Designing a minibinder for N-hydroxyarylamine O-acetyltransferase

On this Bacteroidota N-hydroxyarylamine O-acetyltransferase, the binder covers a surface where several loops meet helices and strands. Leucine, alanine and proline offer nonpolar patches, with threonines and charged side chains nearby.

Target sequence: MNPLPYLARLQYTAQPAVNLSTLRELQAAHLLRVPFENLDIHLGRRIELAGSYAKIVGQGRGGFCYELNGAFAELLRALGFTVRLISARVHTSAGEFGPEFDHMACLVTLPGTDYLVDVGFGEFSLGPLALTLDVEQEDPRGQFRLRRHDAHYLVVEKFDGRRFQPEYLFQETPREVAEFAAMCHFHQTSPESHFTRKRLCTRPTLTGRVTITGHTLRIKDGANLTETELVDPAEFDRALYQYFEIRL

Starting binder, 91 residues: SEEVDEEFKKILSKFSEKELEAAKFLIRFFKYFDISKEKAIELLKLLKKGSELSKKIREEKKDLVKEHAKLQGKYSDELIKLFFKLLRKEN

Predicted complex (target, then binder):
Amino acid sequence: MNPLPYLARLQYTAQPAVNLSTLRELQAAHLLRVPFENLDIHLGRRIELAGSYAKIVGQGRGGFCYELNGAFAELLRALGFTVRLISARVHTSAGEFGPEFDHMACLVTLPGTDYLVDVGFGEFSLGPLALTLDVEQEDPRGQFRLRRHDAHYLVVEKFDGRRFQPEYLFQETPREVAEFAAMCHFHQTSPESHFTRKRLCTRPTLTGRVTITGHTLRIKDGANLTETELVDPAEFDRALYQYFEIRL
Amino acid sequence: SEEVDEEFKKILSKFSEKELEAAKFLIRFFKYFDISKEKAIELLKLLKKGSELSKKIREEKKDLVKEHAKLQGKYSDELIKLFFKLLRKEN
Repeated sequence: MNPLPYLARLQYTAQPAVNLSTLRELQAAHLLRVPFENLDIHLGRRIELAGSYAKIVGQGRGGFCYELNGAFAELLRALGFTVRLISARVHTSAGEFGPEFDHMACLVTLPGTDYLVDVGFGEFSLGPLALTLDVEQEDPRGQFRLRRHDAHYLVVEKFDGRRFQPEYLFQETPREVAEFAAMCHFHQTSPESHFTRKRLCTRPTLTGRVTITGHTLRIKDGANLTETELVDPAEFDRALYQYFEIRL
Repeated sequence: SEEVDEEFKKILSKFSEKELEAAKFLIRFFKYFDISKEKAIELLKLLKKGSELSKKIREEKKDLVKEHAKLQGKYSDELIKLFFKLLRKEN
């Protein structure tokens, strides 16, 4: 895969090198420039994970976790990083953890330690999290901690203002893209998946977040929250272009 | 220097309590990427200008979707561009 068009998509102009500084910059750029979105599901377009580069880079689109982290892993590999995909079991509102392959993330190996890298989970860290257990890690998006969950799983946790809450379980076991195909299909087709219920397009900003959910535009800018109804398809299309540079 | 420190404090003193929350997010980025106070002042000035324009538009009760979209898009993009430009020209 040619990394130069992808770097241009991220507006990344520095000379990339295989180190933590470059990894931090690329992850931040990806989160700020490439939205999380499920729009193809609601257009009846089948998502093929082999097509993620062409969609994200060529069409200026985003994607959901499999597309975002799958494509980002390929960019990092093309730049010379050592990267493996991992399966994650997402913490649910019921207090349980979902199935294997419910989420995809990356582990990146650098001298000294591995890093958990995720550009596809929504409200998560801006930068890589060191795979160092029981250490609180500061990030522009909050405080995070990795811990041993049991004999088989690690857990990544995020501080909610009162306590650390689990986000997802994972194993360090490397996974292939093809192993995610069944869960990717489930999330595109099942009425039990949240992704089939409402259109979603969201990205962080340096001061907050912009989100379209269904017919609602939400703009958070520090303490200020604005919600506006997108009354018709033309308003939806204009907001989508103006905030995300997406044309369907 | 003391001149830069005083300008940094002066800029922050112009932010309301609500505006300071947006500035706090931006300051976390400064710290995370080791952006100097001199360069941070440029970003804070841009943030303050955007906040003042956004307040003026809300008070006039214009079509918030159109005007807020234009303002947010412009200032978000400019902040991101300036942020990465400043990271690259540390020489």

The binder's second helix lies across target Pro140, Leu206 and Thr207, while its fourth reaches target Leu32, Ile219 and Tyr243. Every structure and outcome here is a computational prediction, not a measurement. Each design is made from, and compared with, the best so far, called the incumbent. Changes always refer to the binder.

1. What do Glu21Asn and Ala22Val do together in helix 2? Prediction: The design ranks worse. In the incumbent, Glu21 lies against target Gly222 and Ala223, and Ala22 against target Thr207. The altered binder cannot be placed reliably, so its contacts offer no explanation, and neither change can be singled out.

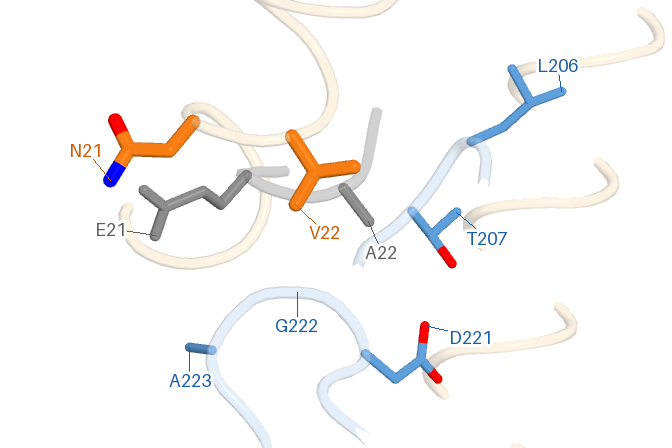
Glu21Asn and Ala22Val near target Thr207, Gly222 and Ala223, with old side chains gray, new ones orange and target residues blue. Here and below, any dashes link polar atoms that lie close in one sampled model; some don't hold up in repeat predictions, and the text doesn't count them.

2. How does Glu38Lys, a charge reversal in helix 3, fare? Prediction: It ranks better and is carried forward. Neither side chain keeps a steady contact with the target, so the interface does not explain the gain.

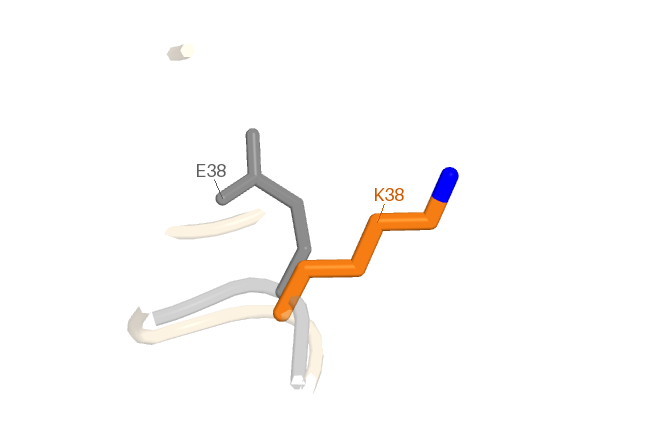
Glu38Lys, with no target residue close enough to draw.

3. What follows from Arg28Asn in helix 2? Prediction: The ranking is about the same, and Arg28 stays. Both side chains rest against target Pro140, suggesting that this contact needs neither arginine's charge nor its full length.

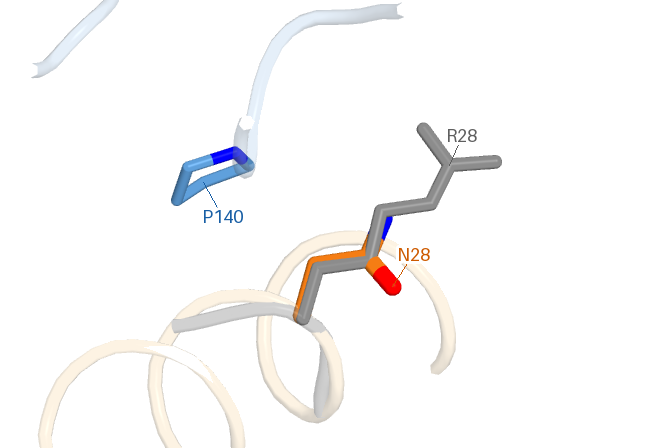
Arg28Asn beside target Pro140.

4. What happens with Phe25Leu in helix 2 and Ser51Phe in helix 3? Prediction: Predicted affinity increases greatly, and both changes are kept. Leu25 retains the phenylalanine's contact with target Thr207 but gives up Gly222. Phe51 reaches target Asp221, whereas serine had no steady partner. Elsewhere, binder Phe33 gains target Leu126, and binder His68 hydrogen-bonds to target Thr226. Binder Asp77 switches its salt bridge from target Arg33 to Arg203 and leaves the like-charged Glu245. The binder may be seated better overall, though this design cannot divide the credit.

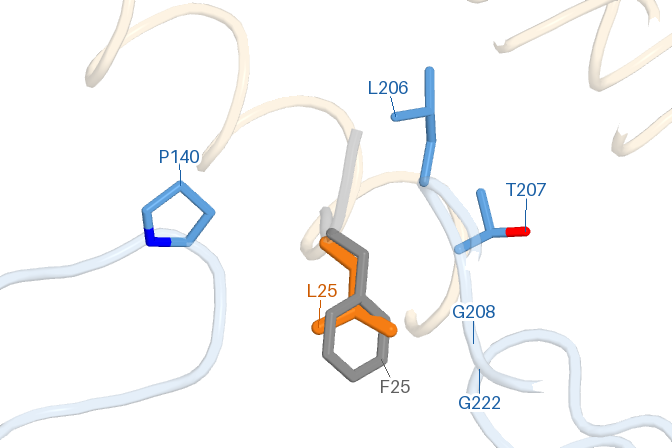
Phe25Leu near target Leu206, Thr207 and Gly222.

5. Does Asp5Glu in helix 1 matter? Prediction: The design ranks worse and is set aside. The side chain lengthens with its charge intact, and neither version steadily touches the target, leaving the cause unclear.

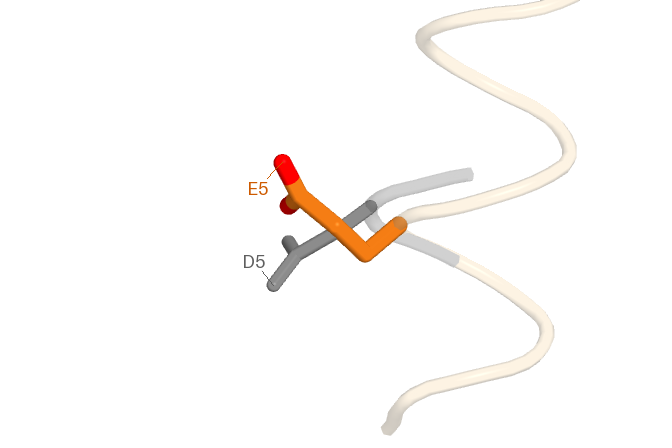
Asp5Glu, with no target residue in view.

6. What is the effect of Leu64Gly in helix 4? Prediction: Predicted affinity decreases, so Leu64 remains. Neither residue has a lasting target contact. Glycine's flexibility may destabilize a helix that carries many interface residues.

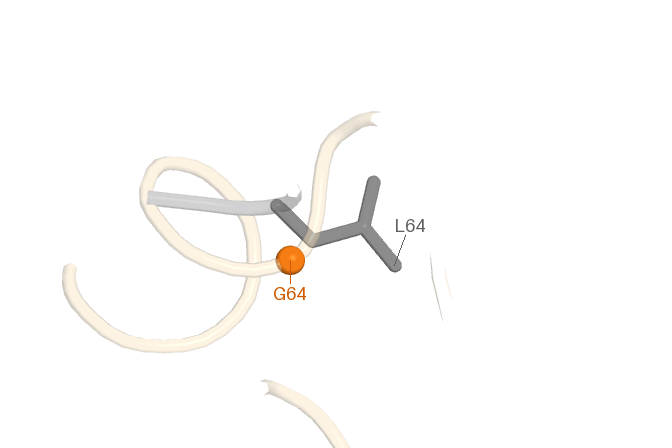
Leu64Gly, with no target residue near enough to show.

7. How does Leu87Gln, late in helix 4, compare? Prediction: It ranks far worse. Leucine leans against target Glu25, while glutamine hydrogen-bonds to it. Binder Phe33, His68 and Phe83 lose their respective contacts with target Leu126, Thr226 and Leu206. An exposed hydrogen bond competes with water, and this one apparently cannot repay those losses.

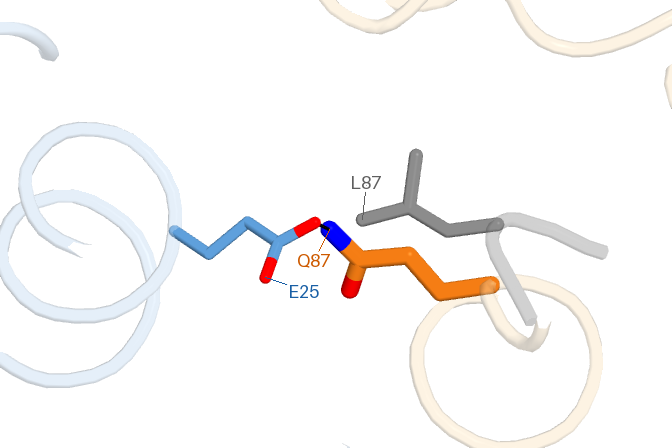
Leu87Gln beside target Glu25.

8. What does Phe29Ile do in helix 2? Prediction: The design ranks worse. Isoleucine touches the same target residues, Leu126, Pro140 and Leu206. Binder Lys18 and Leu25 gain contacts, but Phe33 loses target Leu126. The broad aromatic ring probably fills this nonpolar patch better than a smaller, branched side chain.

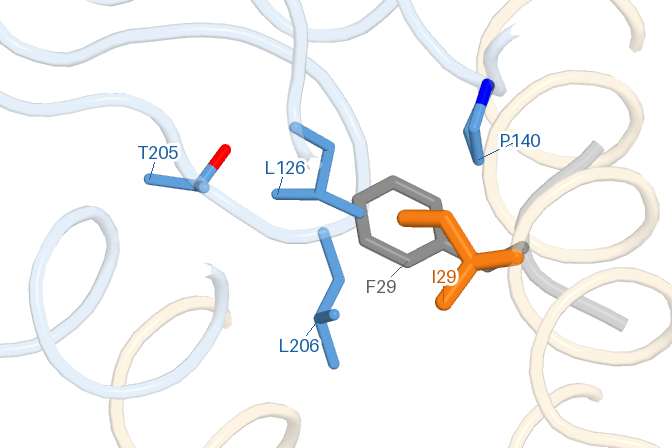
Phe29Ile among target Leu126, Pro140 and Leu206.

9. What comes of Leu79Phe in helix 4? Prediction: Predicted affinity decreases sharply. Leucine only grazes target Leu206 and Thr207, whereas phenylalanine presses against Leu32 and Leu206, and the binder shifts. Binder Lys62 and Val65 find new contacts, but Tyr32 loses target Gly127 and Lys66 loses its salt bridge to target Glu235. The added bulk seems to push the binder into a poorer fit.

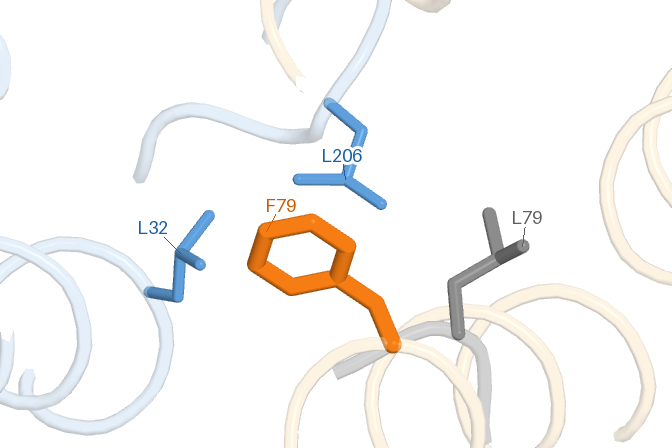
Leu79Phe near target Leu32 and Leu206, with the old binder laid onto the new pose.

10. Where does Ser76Ala in helix 4 rank? Prediction: It ranks better and becomes the incumbent. Both residues sit against target Thr205, so the contacts alone do not explain the gain. Alanine favors helices and has no hydroxyl to bury, either of which could help.

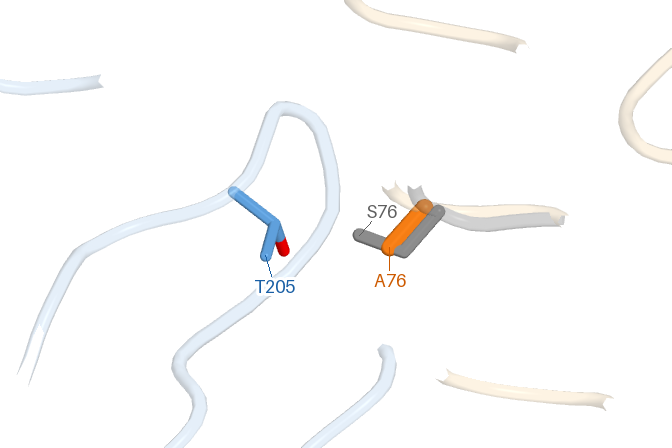
Ser76Ala beside target Thr205.

11. What if Leu25Phe restores the starting residue in helix 2? Prediction: The design ranks far worse. Leucine contacts target Thr207, but the ring meets Pro140 and Arg141 as the binder shifts. Binder Glu21 loses target Gly222 and Ala223, and binder Leu26 loses target Leu206, although Lys18 and Phe51 of the binder gain contacts. This isolates the value of Leu25 in the incumbent, where a ring may be too bulky with Phe51 also present.

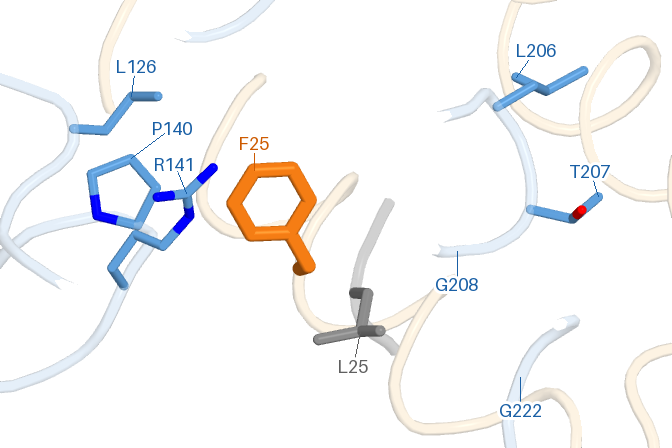
Leu25Phe near target Pro140, Arg141 and Thr207.

12. How do Ser54Gln and Glu59Lys fare together in helix 3? Prediction: Predicted affinity decreases, and neither is kept. Gln54 just brushes target Asp221, where serine had no steady contact, and position 59 has no regular partner in either form. These contacts do not reveal which change is responsible.

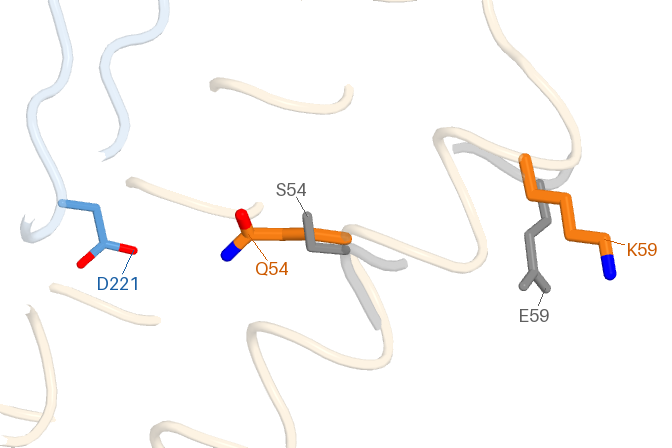
Ser54Gln and Glu59Lys, shown with target Asp221.

13. What results from pairing Asp5Glu in helix 1 with Ile35Leu in a loop? Prediction: The ranking is essentially unchanged, and the incumbent stands. Neither position steadily engages the target before or after. The earlier cost of Asp5Glu is not apparent in this combination.

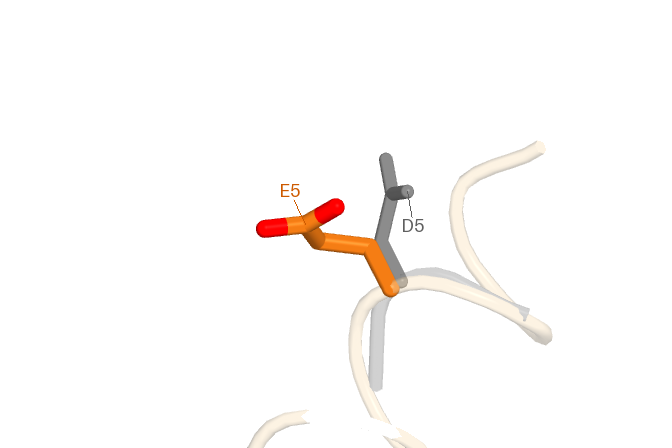
Asp5Glu, with no target residue within drawing range.

14. And what does Ile35Leu do alone? Prediction: Predicted affinity holds about level, and Ile35 stays. Neither loop residue maintains a target contact. With no sign of a compensating benefit from leucine, the effect of Asp5Glu may depend on the surrounding sequence or reflect variation between predictions.

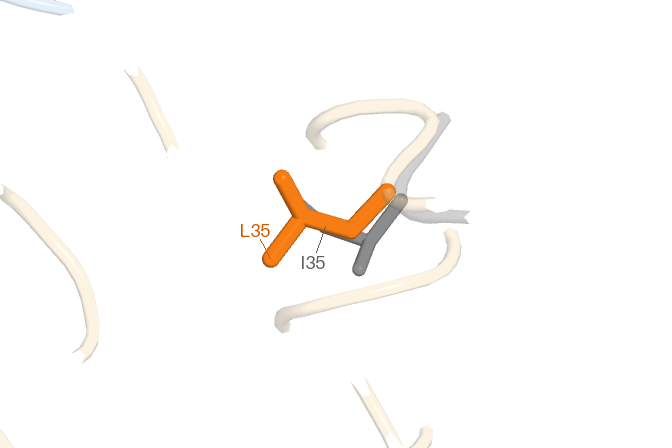
Ile35Leu, with no target residue close enough to appear.

15. What do Ala69Tyr and Phe83Met do in helix 4? Prediction: Together they rank far worse. Tyr69 keeps the backbone hydrogen bond with target Tyr243 and adds contact with Thr226, while Met83 still touches target Leu206. Binder His68 loses its bond to target Thr226, and binder Gln72 trades target Ile219 for a hydrogen bond to Asp221. Binder Asp77 regains target Arg33 but approaches the like-charged Glu245. Tyrosine may crowd its neighbors, or methionine may cover Leu206 less well; the two effects cannot be separated.

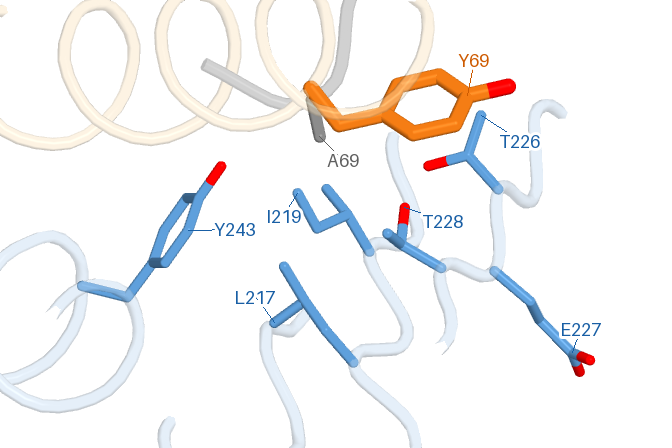
Ala69Tyr near target Ile219, Thr226 and Tyr243.

16. How does Leu64Gly fare now that helix 4 carries Ala76? Prediction: Again it ranks worse. Position 64 has no steady target partner with either residue, but binder Asp77 comes close to target Glu245. That repulsion may contribute, though a less stable helix would account for both glycine designs.

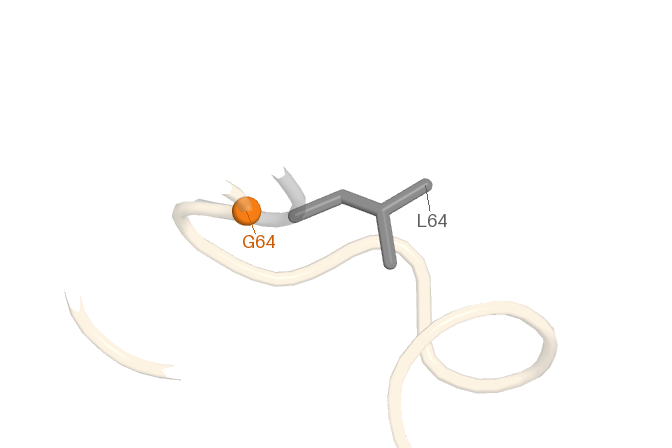
Leu64Gly, with the old binder laid onto the new pose and no target residue near enough to draw.

The best overall is design 10, which carries Phe25Leu, Glu38Lys, Ser51Phe and Ser76Ala. It ranks far better than the start, and its interface is predicted with confidence.

Final sequence: SEEVDEEFKKILSKFSEKELEAAKLLIRFFKYFDISKKKAIELLKLLKKGFELSKKIREEKKDLVKEHAKLQGKYADELIKLFFKLLRKEN

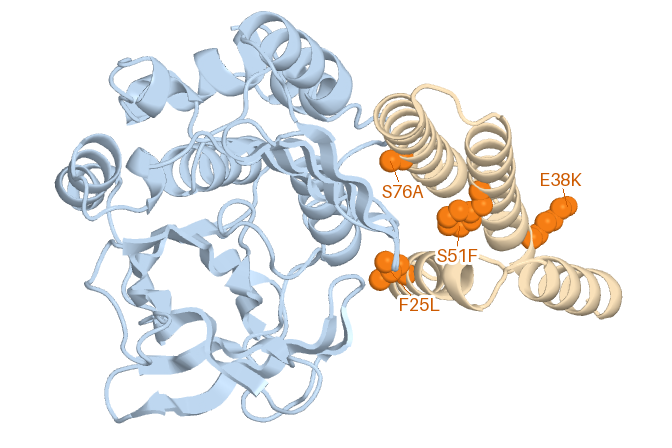
The final complex, with the target pale blue, the binder pale orange and side chains that differ from the start as orange spheres.

The predictions favor a nonpolar center of carefully matched size. Binder Leu26, Phe29, Ile80 and Phe83 surround target Leu206, while binder Tyr32, Phe33, Phe84 and Leu87 cover the target helix bearing Arg24 through Arg33. Single changes support leucine at binder positions 25, 79 and 87, an aromatic ring at 29 and alanine at 76. Phe51 is never tested alone, and the benefit of Lys38 remains unexplained.

Around that center, the favored design has polar links: binder His68 and Gln72 hydrogen-bond to target Thr226, and binder Lys66, Asp77 and Arg88 pair with target Glu235, Arg203 and Glu25, respectively. None of these binder positions is varied directly.

The predictions argue against phenylalanine at binder positions 25 or 79, isoleucine at 29, glutamine at 87 and glycine at 64, as well as the paired changes tried at 21 and 22, 54 and 59, and 69 and 83. They favor preserving the fit of the whole interface over adding a local contact that disturbs it.